# Antibody Fv variants against desulfoferrodoxin

## The starting design

The target is bacterial desulfoferrodoxin: MEFYKCLKCGNFVIFLTKKSCCTPVCCGEEMTKIIPGTTDAAKEKHVPEVKVDGNKVCVQVGAVAHPMLDAHYIEFVILETKSGYQKRDLKPGDEPKAEFILAPGDEPVAVYENCNLHGLWKTEL

The starting antibody Fv is: VH: EVQLVESGGGLVQPGGSLRLSCAASGFTSSTYLSHWVRQAPGKGLEWVAYIDTYDDITSYADSVKGRFTISADTSKNTAYLQMNSLRAEDTAVYYCAREVAIGGKLESYWGQGTLVTVSS VL: DIQMTQSPSSLSASVGDRVTITCRASQSFYSSFAWYQQKPGKAPKLLIYSIDTLYSGVPSRFSGSRSGTDFTLTISSLQPEDFATYYCQQYSIDLLKFTFGQGTKVEIK

All structures and outcomes here are model predictions, not experimental results. Numbering is sequential along each chain.

The Fv sits mainly on target loops. Heavy-chain Y54 packs against target K45, H66, P67 and H72, while CDR-H3 runs along target M68–D70 and G93. Light-chain Y91 and F98 meet target A71, and light-chain F29 reaches target C9. Each variant is compared with the template, the best design so far.

## Heavy-chain Y32L and E99Y

The interface after Y32L and E99Y is predicted to be far less stable. Y32, in CDR-H1, only grazes target L69 in the template, whereas E99, in CDR-H3, hydrogen-bonds to the backbone of target D70. The variant cannot be placed reliably, so the cause is unresolved.

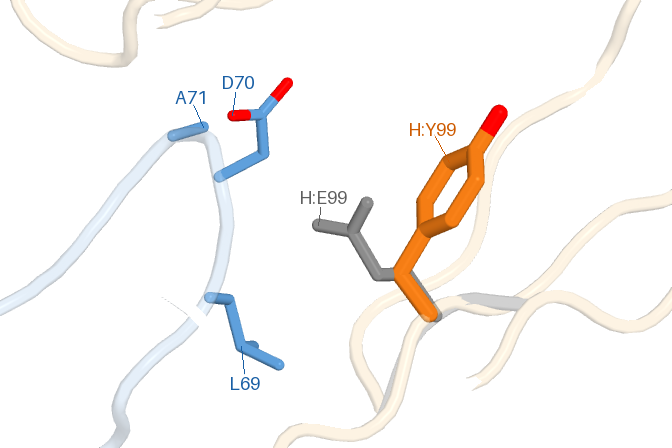
Heavy-chain E99Y, overlaid on the earlier pose near target L69–A71, with the old side chain gray, the new orange and the target blue. The close-ups each come from a single predicted structure, whose polar contacts are dashed; the description keeps to bonds found in a majority of the models.

## Heavy-chain S30D and I57E, light-chain Y30R

Together, these changes improve predicted binding and form the new template. In CDR-H2, E57 hydrogen-bonds to target H118, which isoleucine only brushes. In CDR-L1, R30 packs more closely than tyrosine on target C9 and G10, despite the like charge of target K5. Either may contribute, while heavy-chain position 30 remains without steady contact.

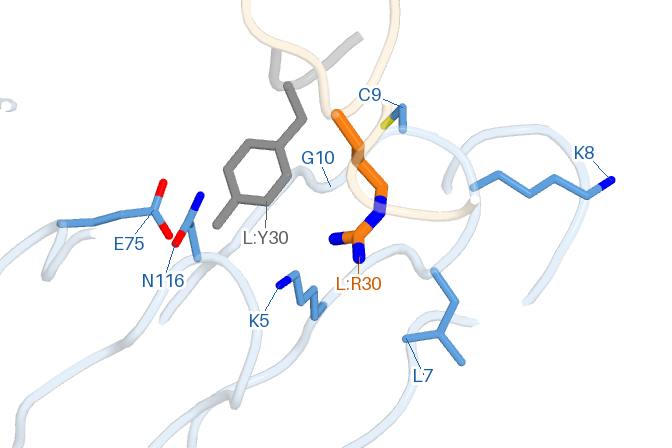
Light-chain Y30R near target K5, C9 and G10.

## Heavy-chain Y54E, light-chain F29Y and L96F

With these changes, we expect steady binding, and the template stays. Heavy-chain E54 trades tyrosine's hydrogen bonds to the target backbone, and much of its packing, for a salt bridge with target K45. Light-chain Y29 loses target C9, while F96, in CDR-L3, packs on target L117. The pose shifts, and gains may offset losses.

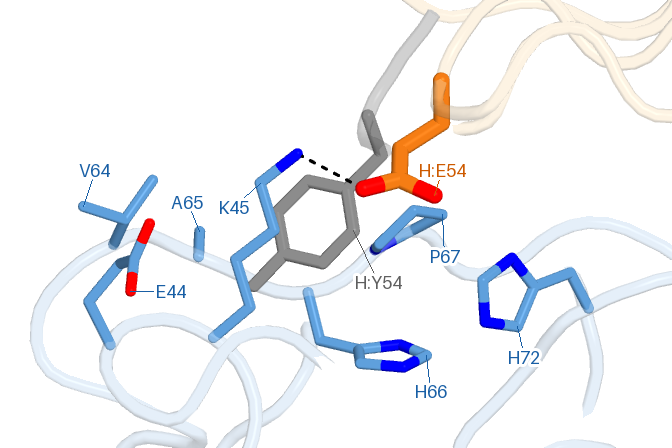
Heavy-chain Y54E near target K45 and V64–P67.

## Heavy-chain Y32R, Y54E and A101F, light-chain Y91V

Modeling suggests that this variant loses much of its affinity. In the template, heavy-chain A101 packs on target M68 and G93, and light-chain Y91 on target A71. Phenylalanine might crowd the first site and valine underfill the second, but no dependable pose emerges to show this.

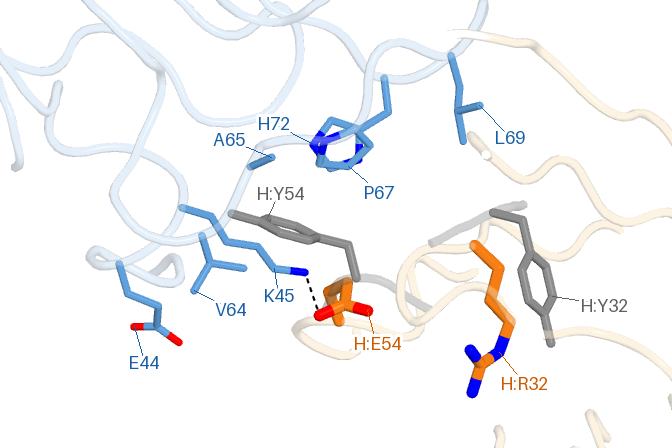
Heavy-chain Y54E and Y32R near target K45, P67 and L69.

## Heavy-chain L33I, light-chain F98L

The modeled interface after L33I and F98L is less stable. Heavy-chain I33, in CDR-H1, packs more closely on target L69, but the smaller light-chain L98 loses phenylalanine's faint contact with target A71. Light-chain F29 also leaves target C9. These losses may outweigh the gain.

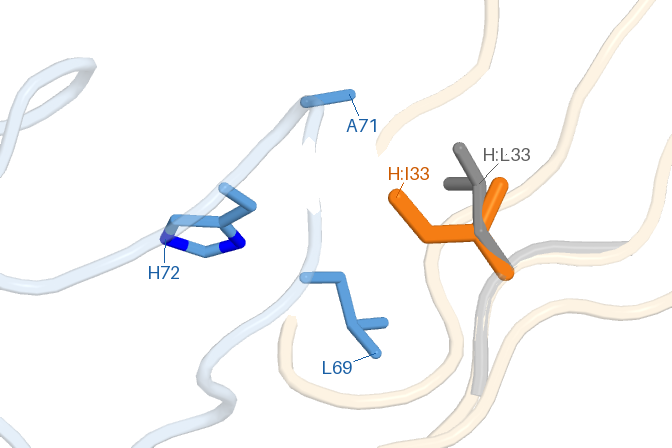
Heavy-chain L33I near target L69, A71 and H72.

## Heavy-chain L33I and K105D, light-chain Y91S

This combination sharply reduces predicted binding. Heavy-chain I33 again packs on target L69, and D105 keeps lysine's backbone-to-backbone hydrogen bond with target G93. Light-chain S91 gives up the ring that covers target A71, a plausible cost, and light-chain F29 again loses target C9.

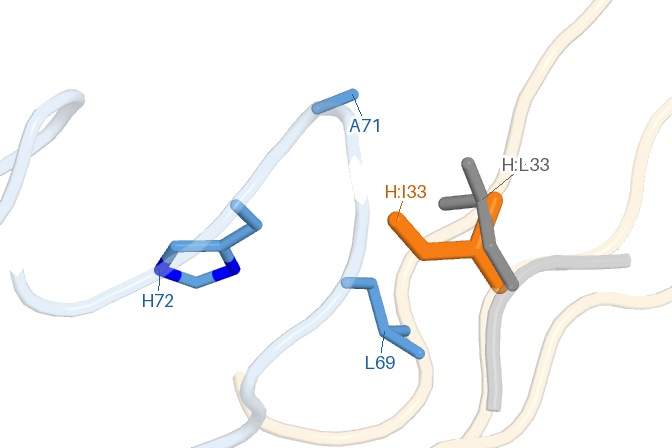
Heavy-chain L33I beside target L69, A71 and H72.

## Heavy-chain T31V and L106V, light-chain S32T and L96R

With these changes, we expect tighter binding, and all enter the template. Heavy-chain V31 keeps threonine's packing on target P67, and V106, in CDR-H3, adds target P92 to its contact with target L69. Light-chain T32 packs more closely on target D70. Light-chain R96 turns a glancing contact with target L117 into packing and a hydrogen bond to its backbone. Their separate contributions are unknown.

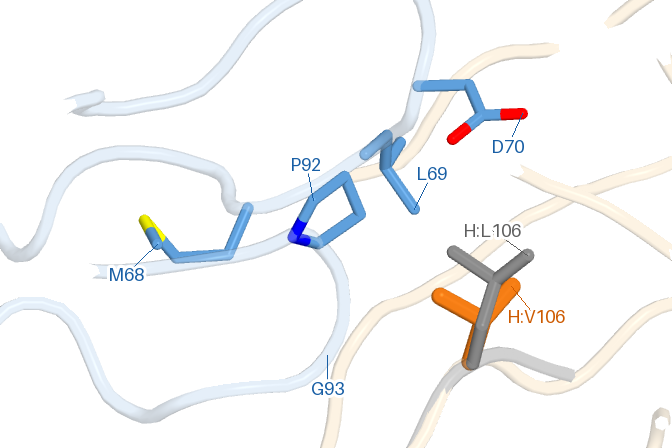
Heavy-chain L106V near target L69 and P92.

## Heavy-chain E57L and V106Q, light-chain R96L

Modeling suggests a large loss of affinity for this variant. Light-chain L96 cannot donate arginine's hydrogen bond and only skims target L117. Heavy-chain Q106 keeps target L69 but loses P92, a nonpolar pair that may suit valine better. Heavy-chain position 57 makes only marginal contact before and after.

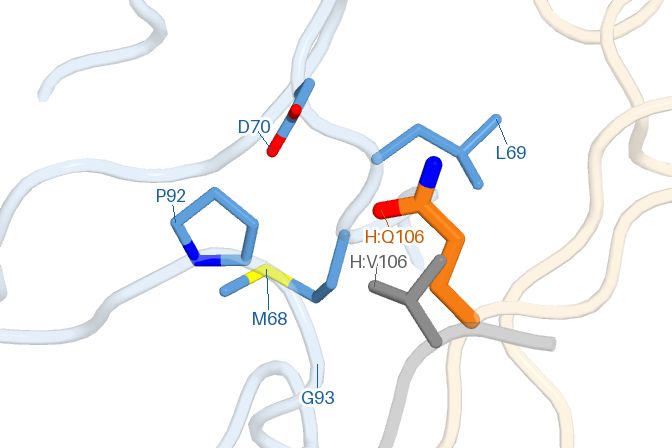
Heavy-chain V106Q near target L69 and P92.

## Heavy-chain A101S, light-chain R30E, S50M and R96Y

The interface after these changes is predicted to be less stable. Heavy-chain S101 gains a hydrogen bond to the backbone of target M68. Light-chain E30 forms a salt bridge with target K5 but loses target C9, and Y96 preserves arginine's contacts with target L117. In CDR-L2, M50 replaces serine's hydrogen bonds to target D70 with broader packing, perhaps a poor exchange beside a carboxylate.

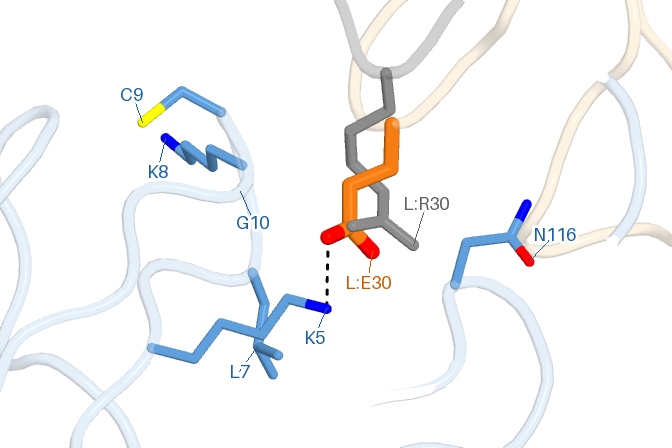
Light-chain R30E near target K5, C9 and G10.

## Heavy-chain E99Q, light-chain F33R and Y49D

These changes greatly reduce predicted binding. Heavy-chain Q99 moves from target L69 to a hydrogen bond with target D70, while light-chain R33 loses a faint contact with that aspartate. In the light-chain framework, D49 replaces tyrosine's packing on target D70 with a like charge, and light-chain S50 loses its backbone hydrogen bond there. Repulsion may contribute.

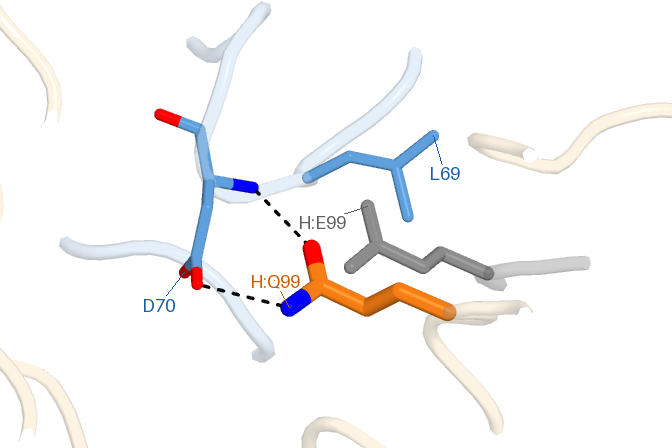
Heavy-chain E99Q near target L69 and D70.

## Heavy-chain V31L and G104I, light-chain F33Y

With these changes, we expect looser binding. Heavy-chain L31 loses valine's packing on target P67, and heavy-chain Y54 leaves target V64 and A65, suggesting that leucine fits this corner poorly. Heavy-chain I104 adds packing on target E95, while light-chain position 33 still only grazes target D70.

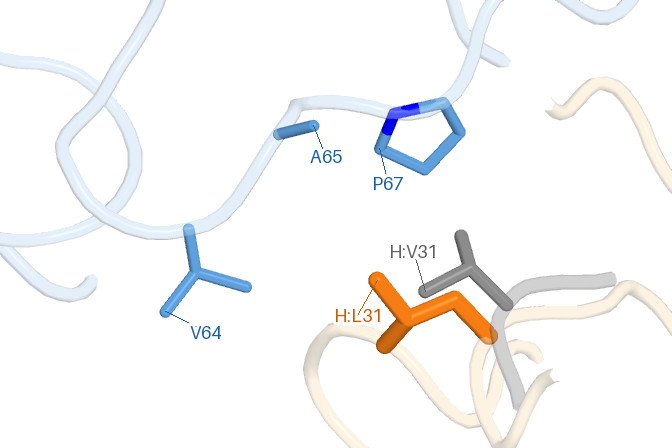
Heavy-chain V31L near target V64, A65 and P67.

## Heavy-chain Y32T and Y54R

Modeling suggests that, upon Y32T and Y54R, the binder loses much of its affinity. No reliable pose is found. Arginine removes the ring lying along target V64–P67 and could repel target K45. However, every variant replacing Y32 lacks a reliable pose, so that tyrosine may support the binder's own loops.

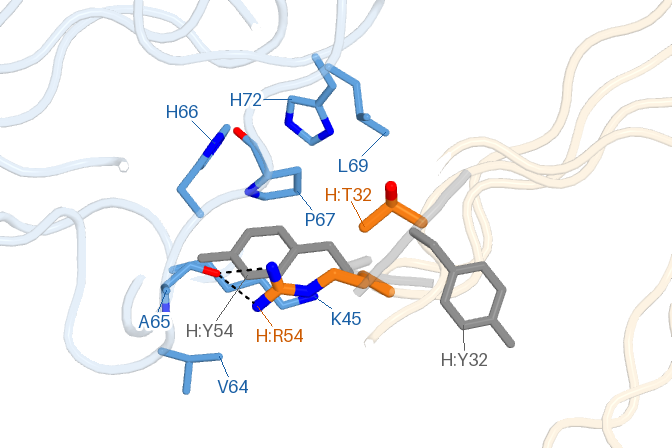
Heavy-chain Y54R and Y32T near target K45, V64–P67 and L69.

## Heavy-chain A101S, light-chain Y91F

The interface after A101S and Y91F is predicted to be more stable, and both join the template. Heavy-chain S101 adds a hydrogen bond to the backbone of target M68 and packing on target L69. Light-chain F91 still covers target A71, so the hydroxyl appears dispensable. Heavy-chain T53 also gains a hydrogen bond to target K43. A101S appears in an earlier, lower-ranked variant too, so its bond alone does not ensure a gain.

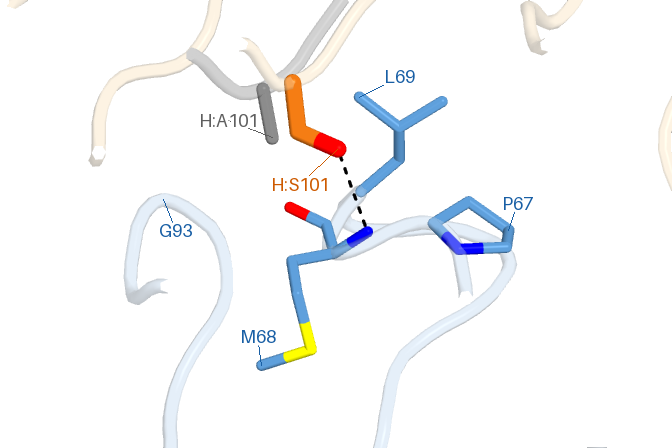
Heavy-chain A101S near target M68 and L69.

## Heavy-chain Y54E, light-chain Y49K

This pair strongly reduces predicted binding. Heavy-chain E54 forms a salt bridge with target K45, and light-chain K49 forms one with target D70. However, the pose shifts, position 54 loses target V64–P67, and heavy-chain T53 loses its bond to target K43. Because Y54E is tolerated in an earlier variant, the cost may depend on Y49K or the newer template.

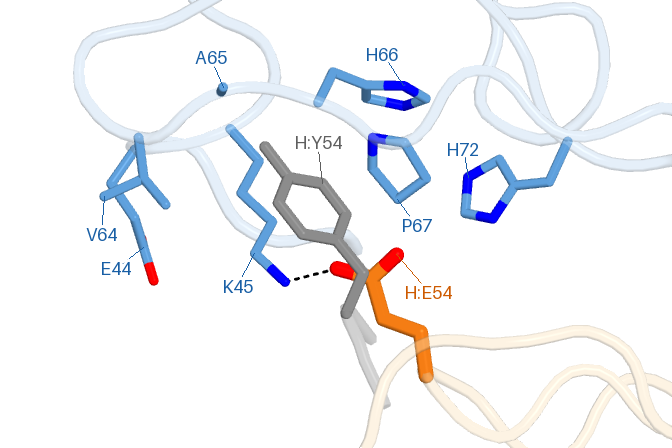
Heavy-chain Y54E near target K45, V64–P67 and H72.

## Heavy-chain D52H, Y54M and S101M

With these changes, we expect far looser binding. They remove side chains that hydrogen-bond to target H72, the K45 and V64 backbones, and the M68 backbone, respectively. Methionine is a poor substitute for a hydroxyl donor, but without a trustworthy pose the cause remains uncertain.

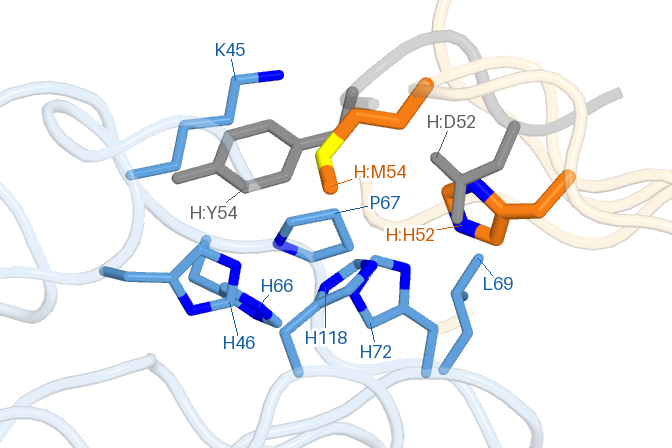
Heavy-chain Y54M and D52H near target K45, H66, P67 and H72.

## The final design

The best design carries heavy-chain S30D, T31V, I57E, A101S and L106V, and light-chain Y30R, S32T, Y91F and L96R. It is predicted to bind far better than the starting design, with a well-defined interface.

Its sequence is: VH: EVQLVESGGGLVQPGGSLRLSCAASGFTSDVYLSHWVRQAPGKGLEWVAYIDTYDDETSYADSVKGRFTISADTSKNTAYLQMNSLRAEDTAVYYCAREVSIGGKVESYWGQGTLVTVSS VL: DIQMTQSPSSLSASVGDRVTITCRASQSFRSTFAWYQQKPGKAPKLLIYSIDTLYSGVPSRFSGSRSGTDFTLTISSLQPEDFATYYCQQFSIDLRKFTFGQGTKVEIK

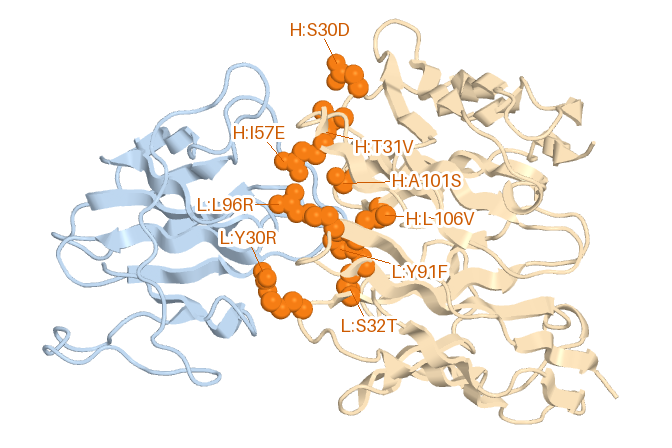
The final complex, with the target pale blue, the binder pale orange and changed side chains as orange spheres.

## What the predictions favor

The predictions favor close packing along target V64–A71, supported by hydrogen bonds. In the heavy chain, this means tyrosine at 54, compact valines at 31 and 106, and serine at 101 for the target M68 backbone. Acidic heavy-chain residues 52, 56 and 57 meet target H72, K43 and H118, respectively.

In the light chain, the favored arrangement surrounds target D70 with uncharged T32, Y49 and S50, and covers target A71 with rings at 91 and 98. F29 and R30 pack on target C9, and R96 reaches the target L117 backbone.

The predictions argue against replacing heavy-chain Y32, charging light-chain position 49 or shrinking light-chain position 91. Variants that trade packing for salt bridges at best match their template. Because changes are always tested in groups, these preferences remain inferences.